Target, a bacterial PIN domain-containing protein: MSALYMLDTNISSYIIKGNILSVRKKLLTLPPSQICISSITEAELLYGLEKRPDIKGLKIVISEFLLRSNILPWDEEAAKHYAEIRASLEKKGKTLGNMDMLIAAHALSVQATLVTNDRAFQQLKHLKTENWASHSSAT

Starting design, a 90-residue minibinder: QKKKKFFSLDEIFKRMGAGLPDEQKDLFEKVMKKNEDLFKRLMEEAEDDEEADEEDIENLIWAYLFLLFLGSSDNEEISIFIRSLLLKMQ

The two are predicted to dock like this:
Amino acid sequence: MSALYMLDTNISSYIIKGNILSVRKKLLTLPPSQICISSITEAELLYGLEKRPDIKGLKIVISEFLLRSNILPWDEEAAKHYAEIRASLEKKGKTLGNMDMLIAAHALSVQATLVTNDRAFQQLKHLKTENWASHSSAT
Amino acid sequence: QKKKKFFSLDEIFKRMGAGLPDEQKDLFEKVMKKNEDLFKRLMEEAEDDEEADEEDIENLIWAYLFLLFLGSSDNEEISIFIRSLLLKMQ
């Protein structure tokens, strides 16, 4: 299988809102078969709908995004990576949000690059990350 | 300050397909006809249902084409075609 990019919940939100040009540009460099989200991100987006049913247009945009996205099920291989991540962070006295650990474990289990703007994921040495929302750093 | 304009579904689809070679016109029409309900729903959820500025229309077109692009992962011909439309907008 070609390289796979898993979008985290924040990047998925930027795509749904359509308001970050760098995310748009990067998306166009990849075939849609190489883009995925975790079922954990699906759950977080659906939770966002339940939390803010008053936002006009949010339901249709999230529903259509989910209908068209490659949503991977979180499974036993992800669970193995989750246990390792959680134990390792606890030994180091470090924290990562519960949902973030689940998403990171999922990305590792499917050998995907996690697309995220959260630097906290950089604590995980074996996890490949890219930040599509950032501007180029000055060289 | 830019004036707001009203655009019908037909006007927006003509805009998206402008300049396509004849060989792509049938594919364009097929894709748009299959997915016009999505576009109508997106238009209905826009902040200003009757009037929008040019940036609002461009963002709506981008969002529509991008959703079609995501949904075309199982059809390489369609995904390449939709990507070409998205690249035209840049």

The site was mostly helical, with the target's Ile15, Leu27, Leu28, Pro32 and Phe65 offering nonpolar surface beside its charged Arg24, Lys56, Glu64 and Arg68. The binder laid helix 3 across this patch, flanked by helices 2 and 4. Structures and effects on binding were all computed, never measured.

## Design 1

p.Leu42Ser + p.Phe66Asn + p.Leu68Ile + p.Leu70Glu was predicted to be strongly deleterious, and no reliable pose emerged. Binder Phe66 had rested on target Ile15 and Leu27, and binder Leu70 on target Phe65 and Arg68. Making both polar probably mattered more than changing positions 42 and 68, which only grazed the target.

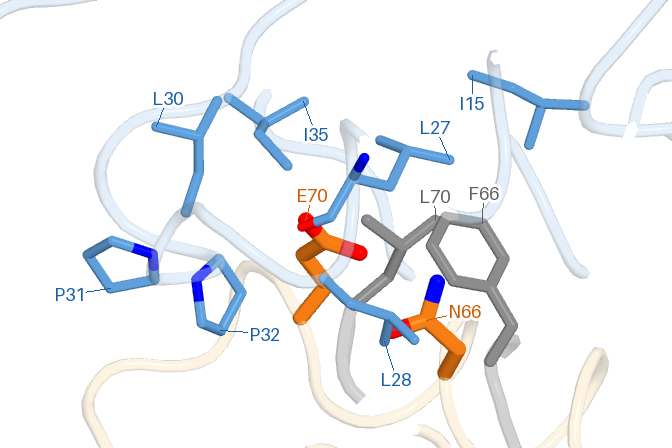
p.Leu70Glu and p.Phe66Asn laid onto the earlier pose near target Ile15, Leu27 and Pro32, with old side chains gray, new ones orange and target residues blue. The close-ups each come from a single predicted structure, whose polar contacts are dashed; the text goes by what most predictions agree on, which may be fewer bonds.

## Design 2

The prediction for p.Glu45Val + p.Leu67Glu + p.Ser73Trp + p.Arg83Ile was strongly deleterious, with placement uncertain. Binder Leu67 had packed against target Glu64, Phe65 and Arg68. Glutamate there would bury a charge near another acid, a plausible but unisolated cause.

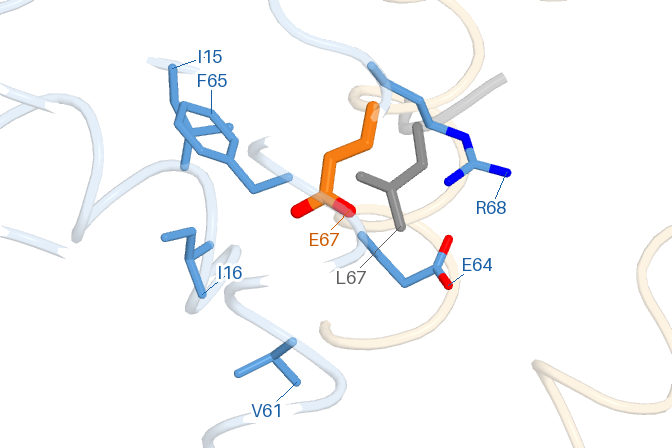
p.Leu67Glu near target Glu64, Phe65 and Arg68.

## Design 3

p.Leu38Asn + p.Phe66Asn + p.Leu70Phe + p.Gln90Glu was predicted to be severely deleterious and gave no dependable pose. Losing binder Phe66's ring was again suspect, although the binder's Leu38, Leu70 and Gln90 had all touched the target too.

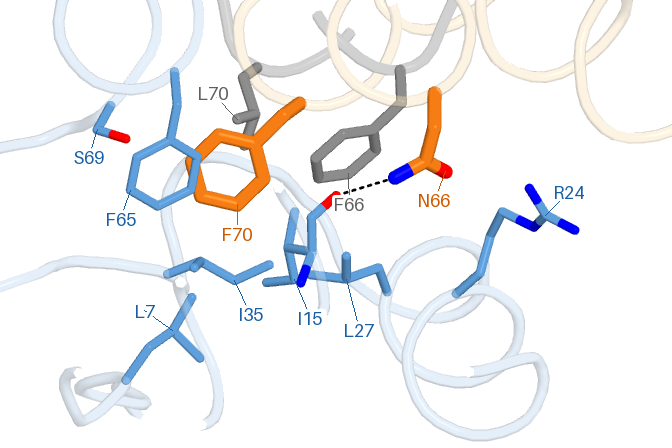
p.Leu70Phe and p.Phe66Asn near target Ile15, Leu27 and Phe65.

## Design 4

On its own, p.Ala63Gln was predicted to be beneficial and became the incumbent. Alanine had made no lasting contact, whereas glutamine hydrogen-bonded to the backbone of target Ile16. The longer side chain apparently reached an available polar partner without sacrificing any packing.

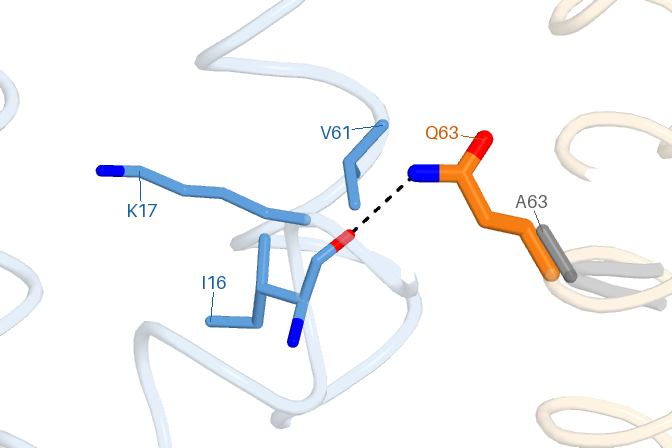
p.Ala63Gln near target Ile16, Lys17 and Val61.

## Design 5

p.Phe69Trp + p.Ser72Gly + p.Ser73Ala + p.Leu86Ile was predicted to be deleterious. Binder Trp69 kept target Pro32 and exchanged Pro31 for Leu27, while binder Ala73 and Ile86 retained their predecessors' partners. The contacts offered no clear explanation, though glycine at 72 could have loosened the end of helix 3.

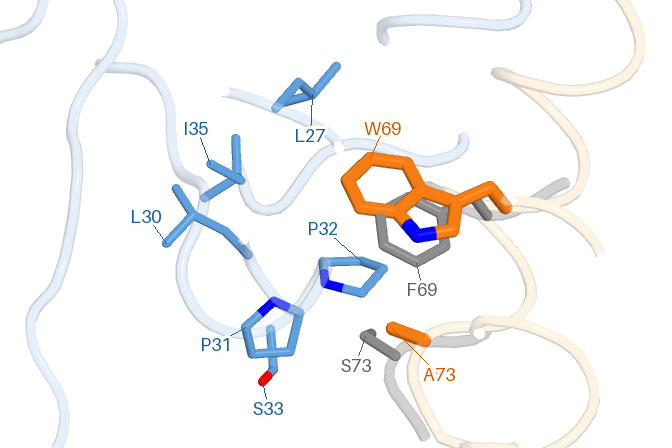
p.Phe69Trp and p.Ser73Ala near target Leu27, Pro31 and Pro32.

## Design 6

p.Asp48Glu came out neutral in the prediction, so the incumbent stayed. Glutamate still lay against target Lys56 but lost aspartate's salt bridge to it, suggesting that this loop ion pair contributed little.

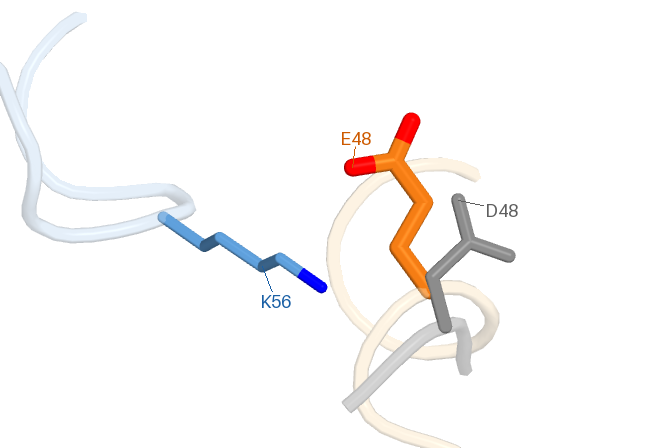
p.Asp48Glu beside target Lys56.

## Design 7

Together, p.Leu70Ile + p.Gly71Phe + p.Leu87Phe were predicted to be strongly deleterious. Binder Gly71 had only brushed target Arg68, but Phe71 pressed against target Ile35, Phe65, Arg68 and Ser69. Binder position 70 moved from target Phe65 and Arg68 to Leu27, and binder Phe87 spread across target Lys25, Leu28 and Thr29.

The whole pose shifted, costing the binder's Leu38 and Arg41 their packing and its Asn59 a hydrogen bond. The added bulk seemed to displace the binder more than improve its fit.

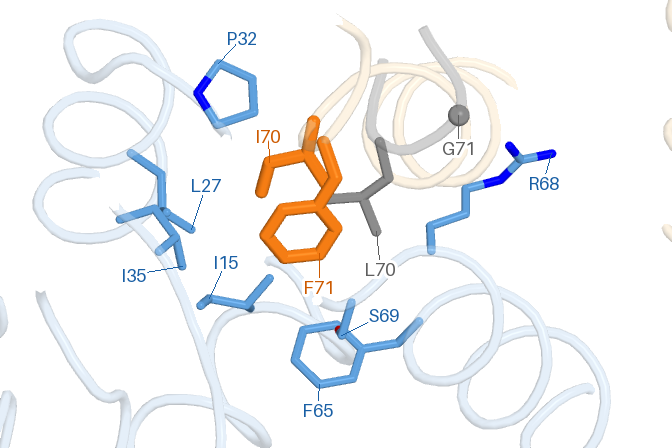
p.Gly71Phe and p.Leu70Ile near target Leu27, Phe65 and Arg68, with the old binder laid onto the new pose.

## Design 8

A deleterious effect was predicted for p.Glu45Ile + p.Leu67Met + p.Gly71Asn + p.Leu86Phe. Binder Ile45 gave up a hydrogen bond to target Gly57's backbone. Binder Met67 traded target Arg68 for Val61, while binder Asn71 settled against that arginine. Binder Phe86 kept target Leu28, but neighboring binder Leu87 lost it, perhaps through crowding. No single cause stood out.

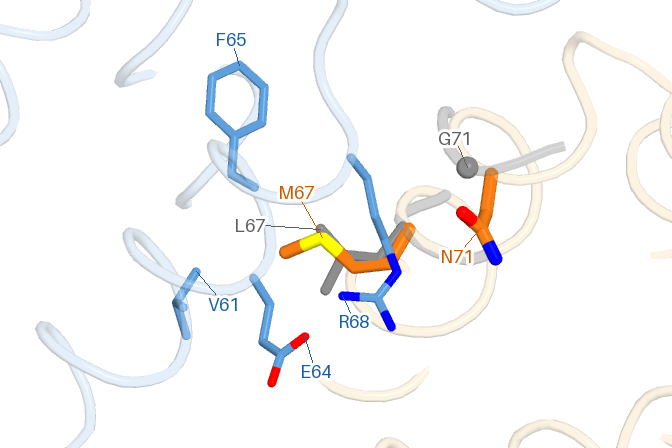
p.Leu67Met and p.Gly71Asn near target Val61, Glu64, Phe65 and Arg68.

## Design 9

p.Glu45Ala + p.Leu70Ile + p.Gln90Leu was predicted to be beneficial and joined Gln63 in the incumbent. Binder Ala45 still packed against target Gly57 and Ile60, without the hydrogen bond. Binder Ile70 kept target Phe65 and Arg68, so isoleucine alone was unlikely to have caused the shift in design 7.

Where binder Gln90 had skimmed target Arg24, Lys25 and Leu28, leucine packed against all three. Binder Phe66 also gained target Phe65, although binder Leu67 lost a backbone hydrogen bond to target Arg68. Better nonpolar coverage plausibly outweighed the lost bonds, but credit belonged to the set.

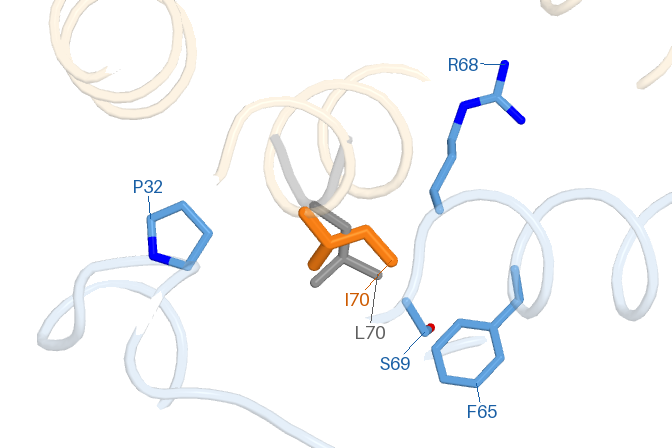
p.Leu70Ile near target Pro32, Phe65 and Arg68.

## Design 10

p.Ala45Leu + p.Asp48Met + p.Ser73Leu was predicted to be strongly deleterious. Despite its size, binder Leu45 kept only target Gly57 and lost Ile60. Binder Met48 left target Lys56, and binder Leu73 kept target Pro32 but swapped Ser33 for Asn70. Leucine may have been too large at 45, 73 or both.

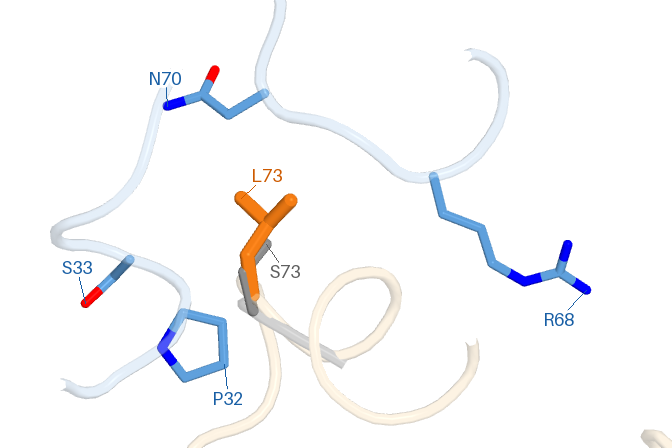
p.Ser73Leu near target Pro32, Ser33 and Asn70.

## Design 11

For p.Glu44Gln + p.Phe66Gly + p.Phe69Met + p.Arg83Trp, the prediction was severely deleterious, without a trustworthy pose. Glycine removed the ring that had bridged target Ile15, Leu27 and Phe65, and would also tend to weaken the helix. The binder simultaneously lost Phe69's ring on target Pro32 and the arginine at 83 that had hydrogen-bonded to target Leu30's backbone, so blame could not be apportioned.

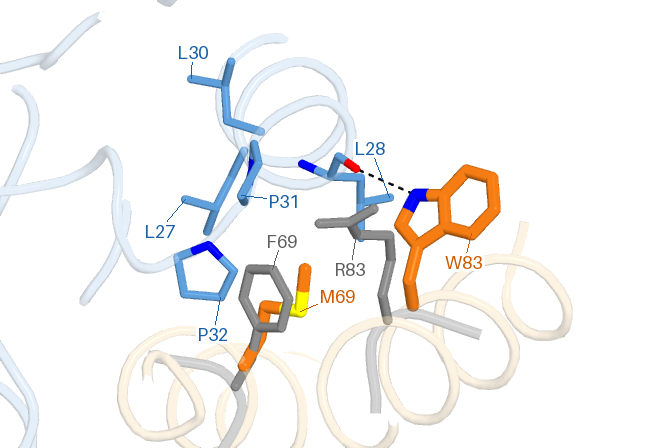
p.Phe69Met and p.Arg83Trp near target Leu28, Leu30 and Pro32.

## Design 12

p.Asp48Tyr was predicted to be neutral and was not kept. Tyrosine made no persistent contact, abandoning target Lys56. As in design 6, that interaction looked dispensable, which also made position 48 an unlikely cause of design 10's decline.

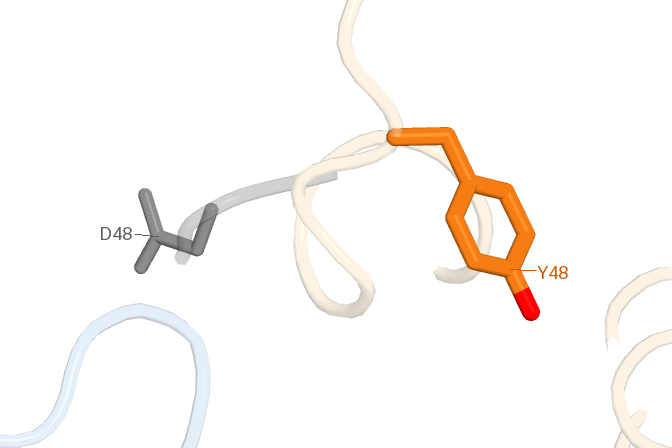
p.Asp48Tyr, with the old binder laid onto the new pose and no target residue near enough to draw.

## Design 13

The single substitution p.Phe69Thr was predicted to be strongly deleterious. Threonine still touched target Pro32, but the binder's Ser73 and Ser79 both lost that proline. Aromatic rings stack well on proline, and phenylalanine's broad face probably seated this whole corner in a way a small, branched side chain could not.

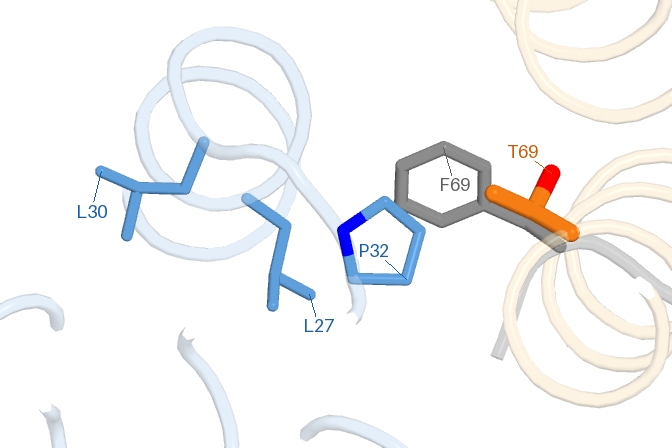
p.Phe69Thr near target Leu27, Leu30 and Pro32.

## Design 14

p.Ser79Leu + p.Leu86Lys + p.Leu90Val was predicted to be heavily deleterious. Binder position 79 moved from target Pro32 to Leu28, binder Lys86 only grazed target Lys25 and Leu28, and binder Val90 made no stable contact. Binder Phe66 also left its three partners for target Arg24 and Leu28. Eroding helix 4's nonpolar face, while adding positive charge near a target lysine, may have unseated the center.

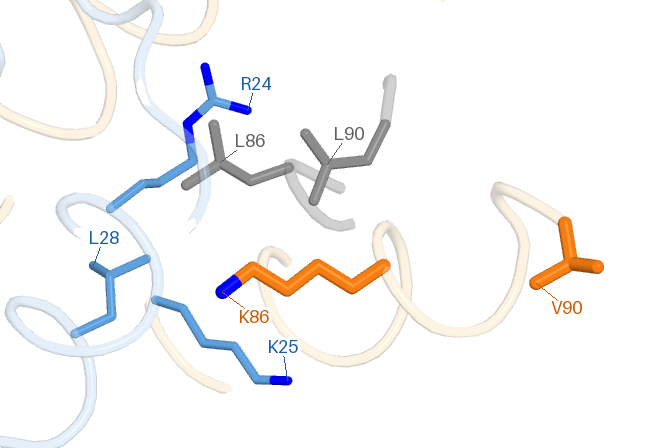
p.Leu90Val and p.Leu86Lys near target Arg24, Lys25 and Leu28, with the old binder laid onto the new pose.

## Design 15

A neutral result was predicted for p.Arg41His, leaving the incumbent in place. Arginine had packed on target Ile60 and formed a salt bridge with target Glu64. Histidine offered only a hydrogen bond to Glu64, which apparently sufficed.

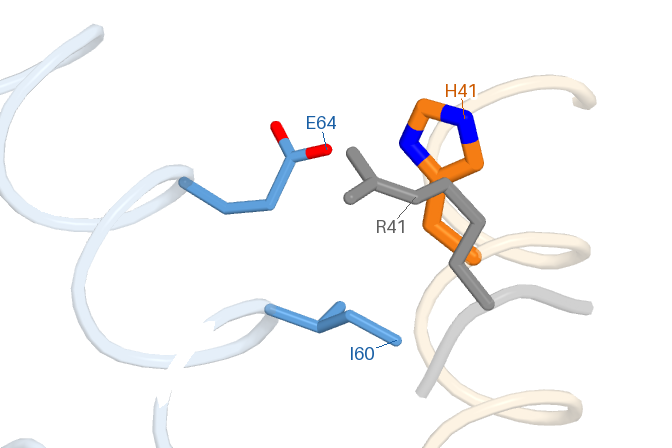
p.Arg41His near target Ile60 and Glu64.

## Design 16

p.Ser73Val was predicted to be neutral and was not adopted. Valine touched target Pro32 and Ser33 just as serine had, suggesting that a compact side chain fitted here with or without a hydroxyl.

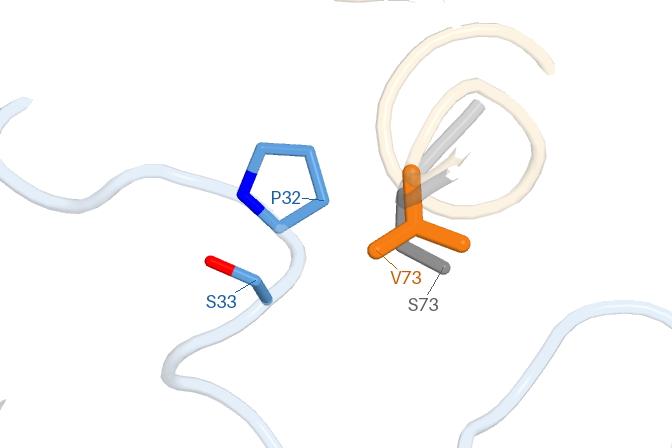
p.Ser73Val beside target Pro32 and Ser33.

## Design 17

The combination p.Phe6Leu + p.Ile12Leu + p.Asn59Gln + p.Ser73Ala was predicted to be beneficial and replaced the incumbent. Binder Gln59 kept asparagine's hydrogen bond to target Arg24 and added one to target Lys17's backbone, while binder Glu58 gained a salt bridge with Arg24. Binder Ala73 preserved serine's contacts, and positions 6 and 12 stayed off the interface. The richer polar network was the likeliest explanation, though Gln59 was never tested alone.

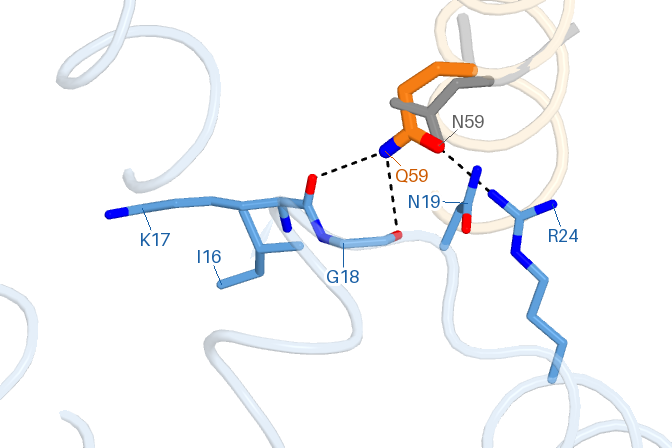
p.Asn59Gln near target Ile16, Lys17 and Arg24.

## What the predictions favored

Design 17, which also carried the substitutions from designs 4 and 9, was best overall. It had a confidently modelled interface and was predicted to be far better than the start.

Final sequence: QKKKKLFSLDELFKRMGAGLPDEQKDLFEKVMKKNEDLFKRLMEAAEDDEEADEEDIEQLIWQYLFLLFIGSADNEEISIFIRSLLLKML

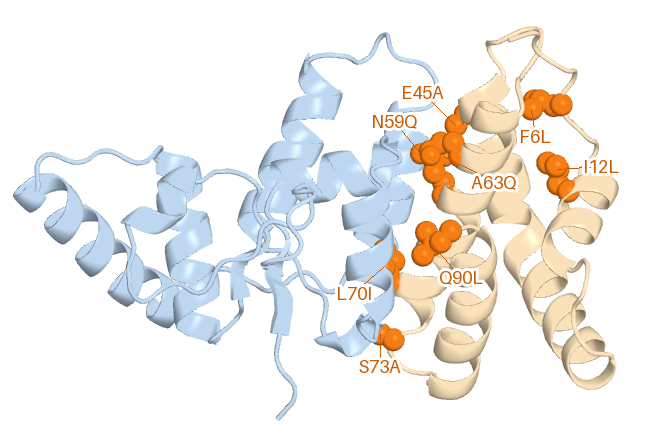
The final complex, with the target pale blue, the binder pale orange and side chains differing from the start as orange spheres.

The predictions favored a nonpolar center on helix 3: binder Phe66 over target Ile15, Leu27 and Phe65, binder Leu67 and Ile70 against target Phe65 and Arg68, and binder Phe69 on target Pro32. The case for Phe69 was the most direct, since the others changed only in combinations. Binder leucines at 86, 87 and 90 extended this surface over target Leu28.

Around that center, the predictions favored glutamines at binder positions 63 and 59, long enough to reach the backbone of target Ile16 and Lys17, with binder Glu58 facing target Arg24. Small residues suited binder positions 45 and 73, while the salt bridges from 41 and 48 appeared optional.

The changes to avoid, judging mostly from combined substitutions, were polar residues or glycine in the nonpolar center, lysine at binder position 86, and extra bulk at 71 or 73.